Our target was a bacterial HNH endonuclease signature motif containing protein: MSKTYISVALRREVCERAKNRCEYCLIPDVATFAPHEIDHIIAEKHGGQTELENLALSCSLCNKHKGSDLASVDPETGKIAPLYHPRQDLWHEHFCLSGAEFVPLTPIGRVTIRLLRLNRPDRVEERQLLLQSGAIE

Our starting binder was this nanobody, numbered sequentially along its chain: EVQLVESGGGLVQPGGSLRLSCAASGFKLIIYAMSWVRQAPGKGLEWIGRIITLGRTEYNPSLKSLVTISRDNSKNTLYLQMNSLRAEDTATYYCARSITARIWNFDIWGQGTTVTVSS

All structures and binding effects here were model predictions, and experiments might tell a different story.

When we introduced I30F and A33G into the binder's CDR1, what we saw was looser predicted binding. F30 rested against target S133, as the isoleucine had, while G33 kept little of alanine's contact with target V30. Losing that methyl group may have left a gap, though either substitution could have been responsible. The starting design remained our template, the best design so far.

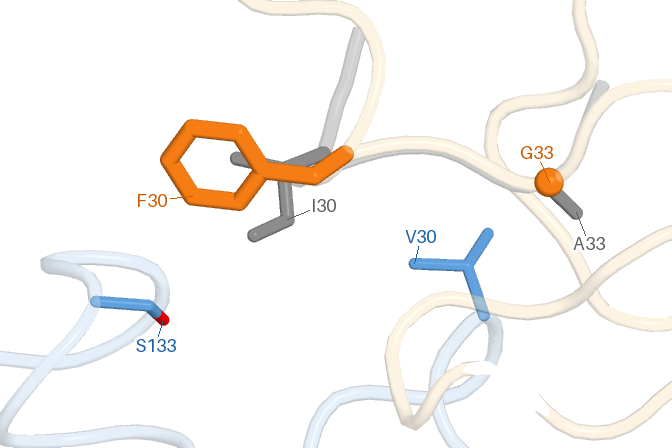
I30F and A33G near target V30 and S133, with old side chains gray, new ones orange and target residues blue. In every panel, a dashed line is a polar contact in that particular model; the text counts only contacts that most of the models share.

With L54F in CDR2 and S98K in CDR3, the modelled association seemed to deteriorate sharply. L54 had nestled against target A31, E126, L129 and L130, whereas S98 only grazed target V30. The mutant could not be placed reliably, so a poor fit of the rigid ring among those helical residues was only a guess.

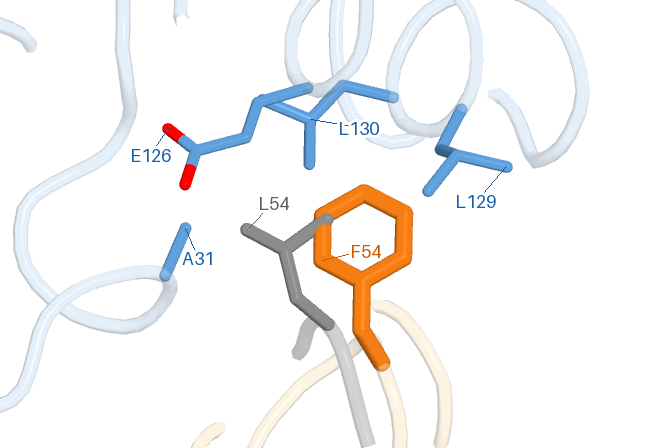
L54F laid onto the template's pose, with target A31, E126, L129 and L130.

Taken as a pair, T53Q in CDR2 and I99M in CDR3 appeared to disfavor predicted binding. T53 had hydrogen-bonded to the backbone of target V30 through both its backbone and its side chain, and lay against target A31 and L130. I99 merely brushed target N20 and V30. The mutant's position was uncertain, but glutamine may have been too long where the chains ran so close.

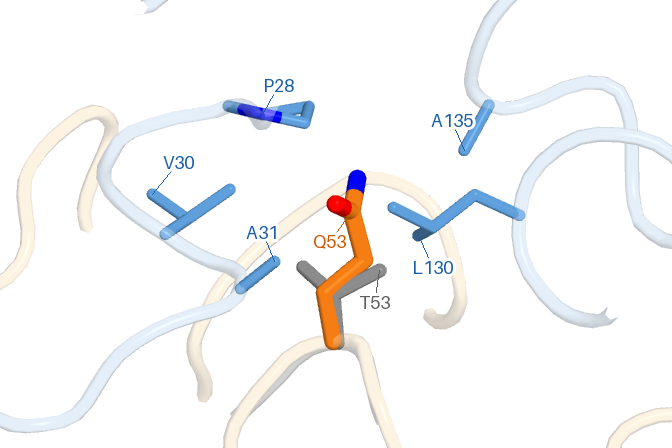
T53Q among target P28, V30, A31, L130 and A135.

Our model estimated that I30V with R102G greatly diminished binding. I30 had touched target S133, and R102, in CDR3, had sat near target R11. Removing a positive charge beside another might have offered relief, so the old contacts did not explain the loss, and no dependable new ones emerged. Perhaps glycine made the loop too flexible.

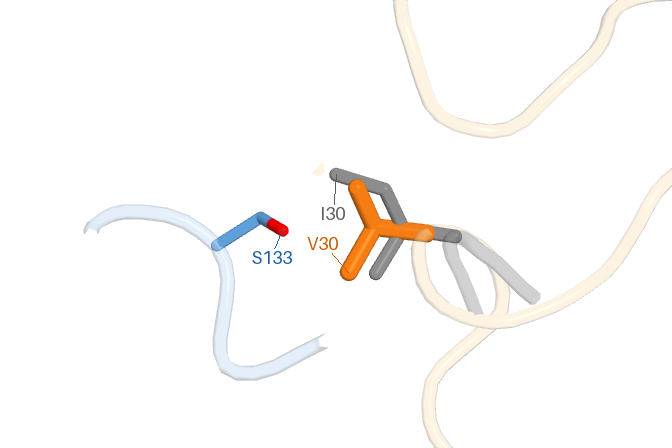
I30V beside target S133.

The binder was next changed by T53I, I99N and T100N, and what followed for computed binding was impairment. Isoleucine took away the hydroxyl that T53 had offered the backbone of target V30. The asparagines replaced CDR3 residues that only skimmed the surface around target N20, D29 and V30. Without a trustworthy arrangement for this mutant, the cause stayed open.

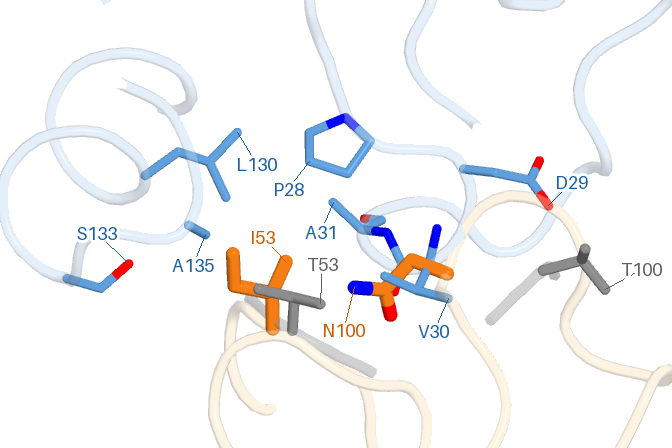
T53I and T100N laid onto the template's pose, with target residues including D29, V30, A31 and L130.

When we introduced T53W and L54M, we saw much looser predicted binding. These CDR2 neighbors had together covered target V30, A31 and the helix bearing L129 and L130. The model could not settle where the mutant sat. Still, every mutant with a larger residue at position 53 had fared worse, which suggested that room there was limited.

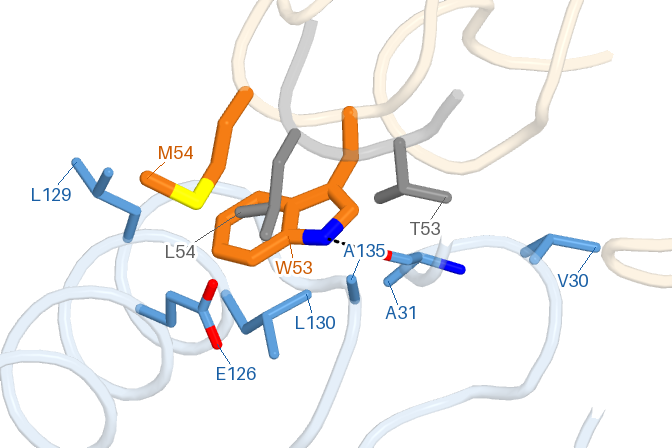
T53W and L54M with target V30, A31, E126, L129, L130 and A135.

With L54I, T57Y and A101L, the modelled association seemed to deteriorate badly. In the template, A101 in CDR3 fitted against target D29 and P35, its backbone hydrogen-bonded to D29, while T57 in CDR2 hardly reached target F33. Leucine may have crowded the first site, or isoleucine's different branching may have spoiled L54's fit on the helix. The mutant's geometry was too uncertain to tell.

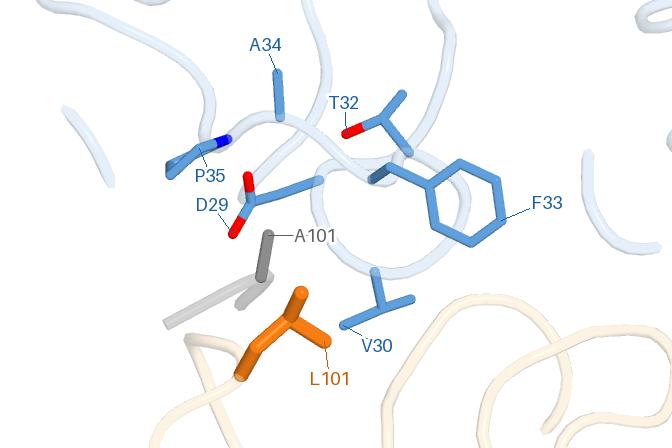
A101L with target D29, V30 and the loop from T32 to P35.

Taken together, I30V and I31K appeared to favor predicted binding. Binder position 30 traded its contact with target S133 for one with A135. K31 kept isoleucine's contact with target A135 and added a salt bridge to E137, and binder T53 now also leaned on target V30. Lysine plausibly suited this spot because its carbon chain could lie on alanine while its charged tip reached glutamate. Both substitutions were carried into the new template.

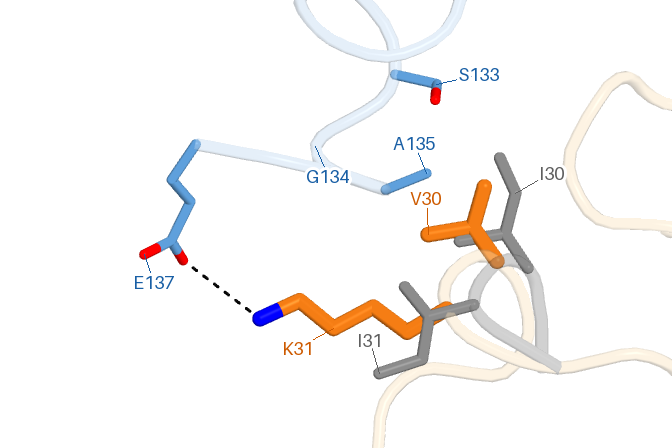
I31K and I30V with target S133, G134, A135 and E137.

Our model estimated that V30I, I99N and T100N strongly diminished binding relative to that new template. The restored I30 went back from target A135 to S133, and binder K31 lost its own contact with A135. N99 stayed peripheral, while N100 settled against target D29. The larger residue at position 30 may have displaced its neighbor, although the same asparagines had already appeared in a losing mutant.

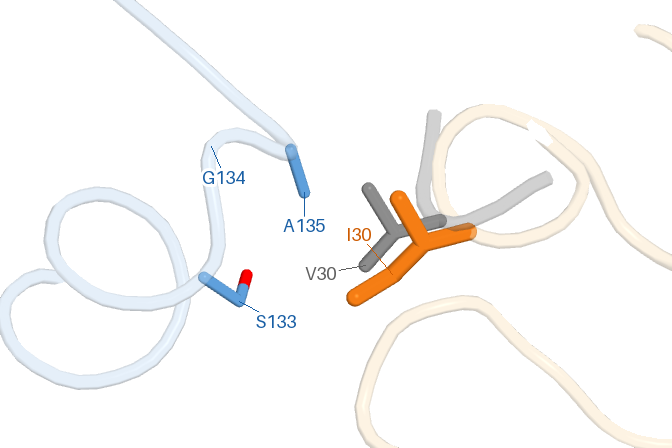
Binder V30I with target S133, G134 and A135.

The binder was then changed by Y32F in CDR1 and R50H in CDR2, and severe impairment of predicted binding followed. Y32 had scarcely met target V30, but R50 had hydrogen-bonded to the backbone of target F33. The shorter histidine probably could not span that distance, though no reliable complex was available to check this.

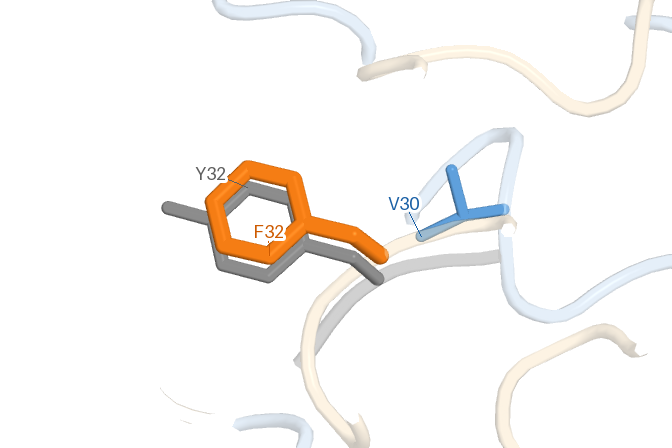
Y32F beside target V30.

When we introduced R56L and E58D into CDR2, we saw far looser computed binding. Both original residues had lain against target F33, and in this template R56 also formed a salt bridge with target E126. L56 kept the ring contact but had no charge for the bridge, and D58 made no lasting contact. The binder shifted, and its K31 came off target A135. The bridge may have been helping to hold the binder's orientation.

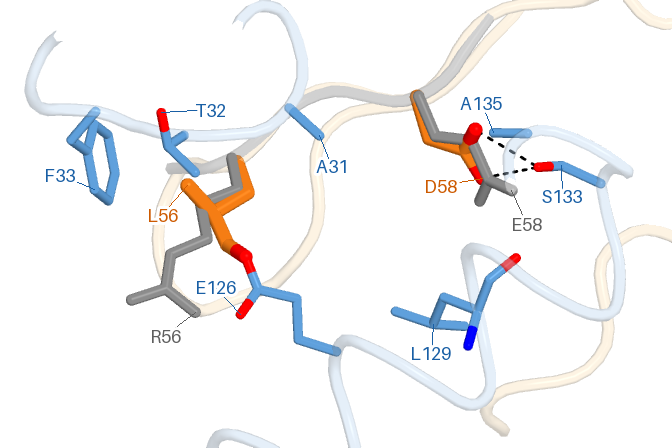
R56L and E58D, with the old binder laid onto the new pose and target residues including F33, E126 and L129.

With I99S and T100L, the predicted association seemed to deteriorate. S99 remained at the fringe near target N20 and V30, while L100 made firmer contact with N20 than threonine had. Meanwhile, binder K31 again lost its contact with target A135. Extra packing at the CDR3 edge apparently did not repay what was lost.

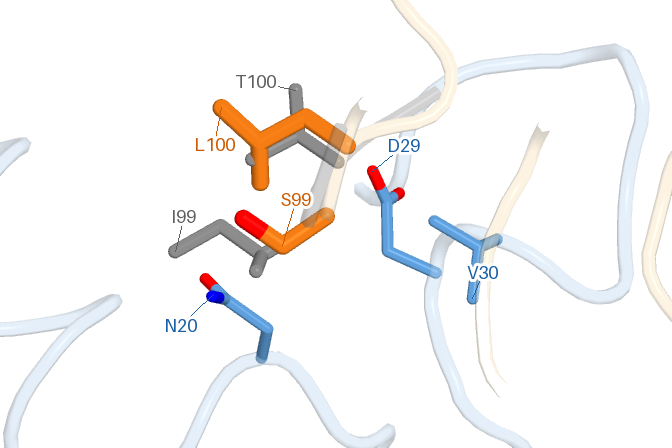
T100L and I99S with target N20, D29 and V30.

Taken as a group, L29I, T53A and E58D appeared to favor modelled binding. Position 29, in CDR1, had no persistent target contact before or after. A53 preserved the backbone hydrogen bond to target V30 and the packing against V30 and A31, so threonine's hydroxyl looked dispensable. This time, with R56 present, D58 stayed against target F33, and binder R50 gained packing there too. A smaller residue at 53 may have let CDR2 seat more snugly, but the credit could not be divided. All three substitutions entered the template.

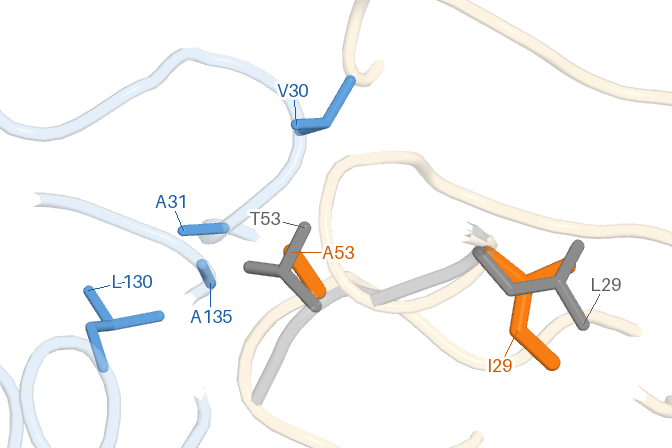
T53A and L29I with target V30, A31, L130 and A135.

Our model estimated that V30I, R56G and I99V greatly diminished binding against this updated template. Binder V30 had touched target S133 and A135, I99 had been marginal, and R56 had lain along target F33 while pairing with E126. The mutant found no convincing placement, but glycine could do neither of arginine's jobs, and the result echoed the mutant carrying R56L.

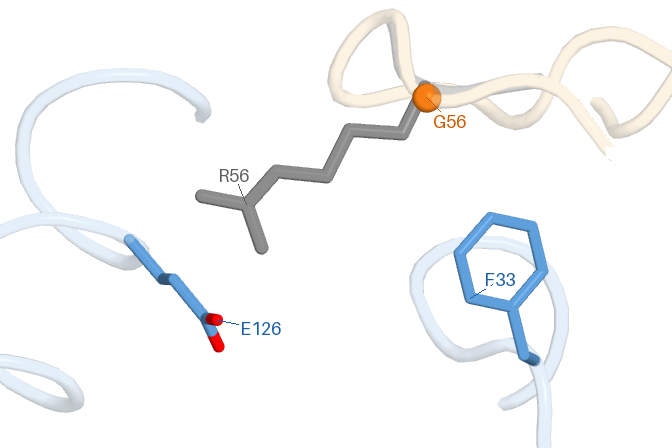
R56G laid onto the template's pose, with target F33 and E126.

The binder's CDR3 was changed by A101N and R102L, and what followed was a large predicted impairment. N101 kept alanine's contacts and added hydrogen bonds to the backbone of target T32, F33 and A34. L102 shed the like-charge encounter with target R11 but also the packing against P35, and binder R50 lost its hydrogen bond to target F33. Burying a polar group costs it its bonds to water, so the new hydrogen bonds may have brought little to offset those losses.

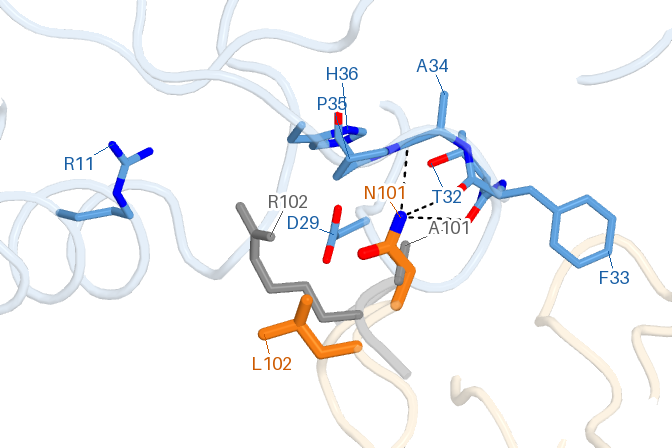
A101N and R102L with target R11, D29 and the stretch from T32 to H36.

When we introduced V30W, D58M and R102E, we saw much looser predicted binding. W30 lay against target S133 and hydrogen-bonded to its backbone, but gave up valine's contact with A135. M58 stayed on target F33, while binder R50 stopped packing there. E102 still touched target P35 and removed the repulsion with R11. Any benefit from that charge reversal was presumably outweighed.

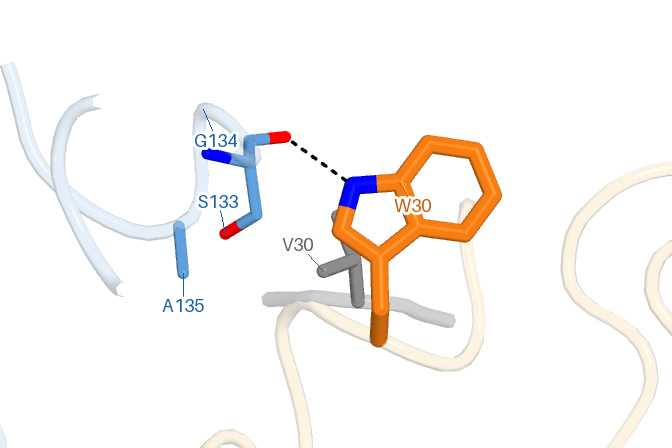
Binder V30W with target S133, G134 and A135.

With K31A, I99L and R102K, the computed association seemed to deteriorate steeply. Binder A31 lost lysine's salt bridge to target E137 and only grazed target V30 and A135. L99 remained marginal, and K102 kept the contact with target P35. Elsewhere, binder L54 gained contact with target A31, while R50 lost its packing on target F33. The missing salt bridge was a likely contributor, though it was not tested alone.

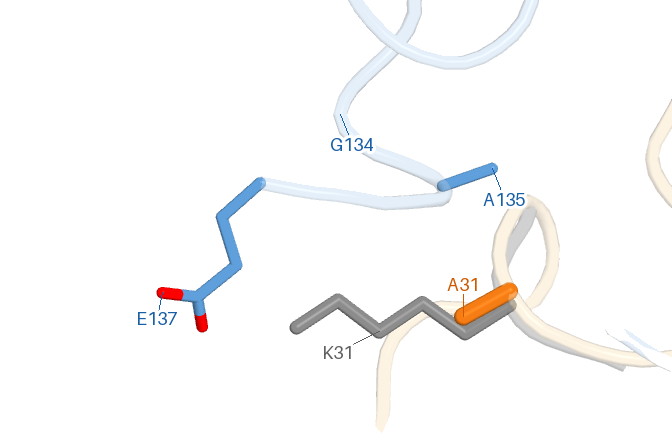
K31A with target G134, A135 and E137.

The best design overall therefore carried L29I, I30V, I31K, T53A and E58D. Its interface was confidently modelled, and it was predicted to bind far better than the starting nanobody.

Its sequence was: EVQLVESGGGLVQPGGSLRLSCAASGFKIVKYAMSWVRQAPGKGLEWIGRIIALGRTDYNPSLKSLVTISRDNSKNTLYLQMNSLRAEDTATYYCARSITARIWNFDIWGQGTTVTVSS

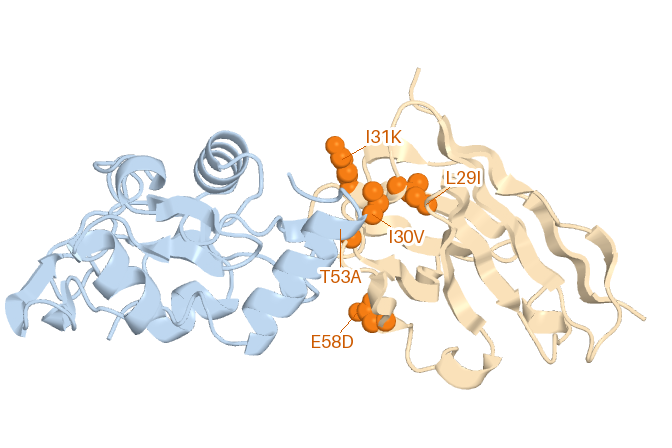
The whole final complex, with the target pale blue, the binder pale orange and side chains that differ from the start as orange spheres.

So what did this target want from a binder? The predictions favored a CDR2 fitted closely to the target stretch from V30 to F33. That meant a small residue at binder position 53, its backbone bonded to target V30, and leucine at 54 against target L129 and L130. Binder R50, I52, R56 and D58 gathered around target F33, with the long arginines reaching its backbone from position 50 and target E126 from position 56.

In CDR1, they favored a compact valine at 30 beside target S133 and A135, a lysine at 31 reaching target E137, and alanine at 33 against target V30. In CDR3, they favored a small alanine at 101 against target D29 and P35, and arginine at 102 on P35, despite the nearby target R11.

Because substitutions always came in groups, the warnings were inferences too. The predictions argued against adding bulk at binder positions 30, 53 and 101, reshaping L54, and giving up the long, positive side chains at 31, 50 and 56. They also gave no support to chasing new contacts at the CDR3 edge when existing ones at target F33 or A135 were lost in the bargain.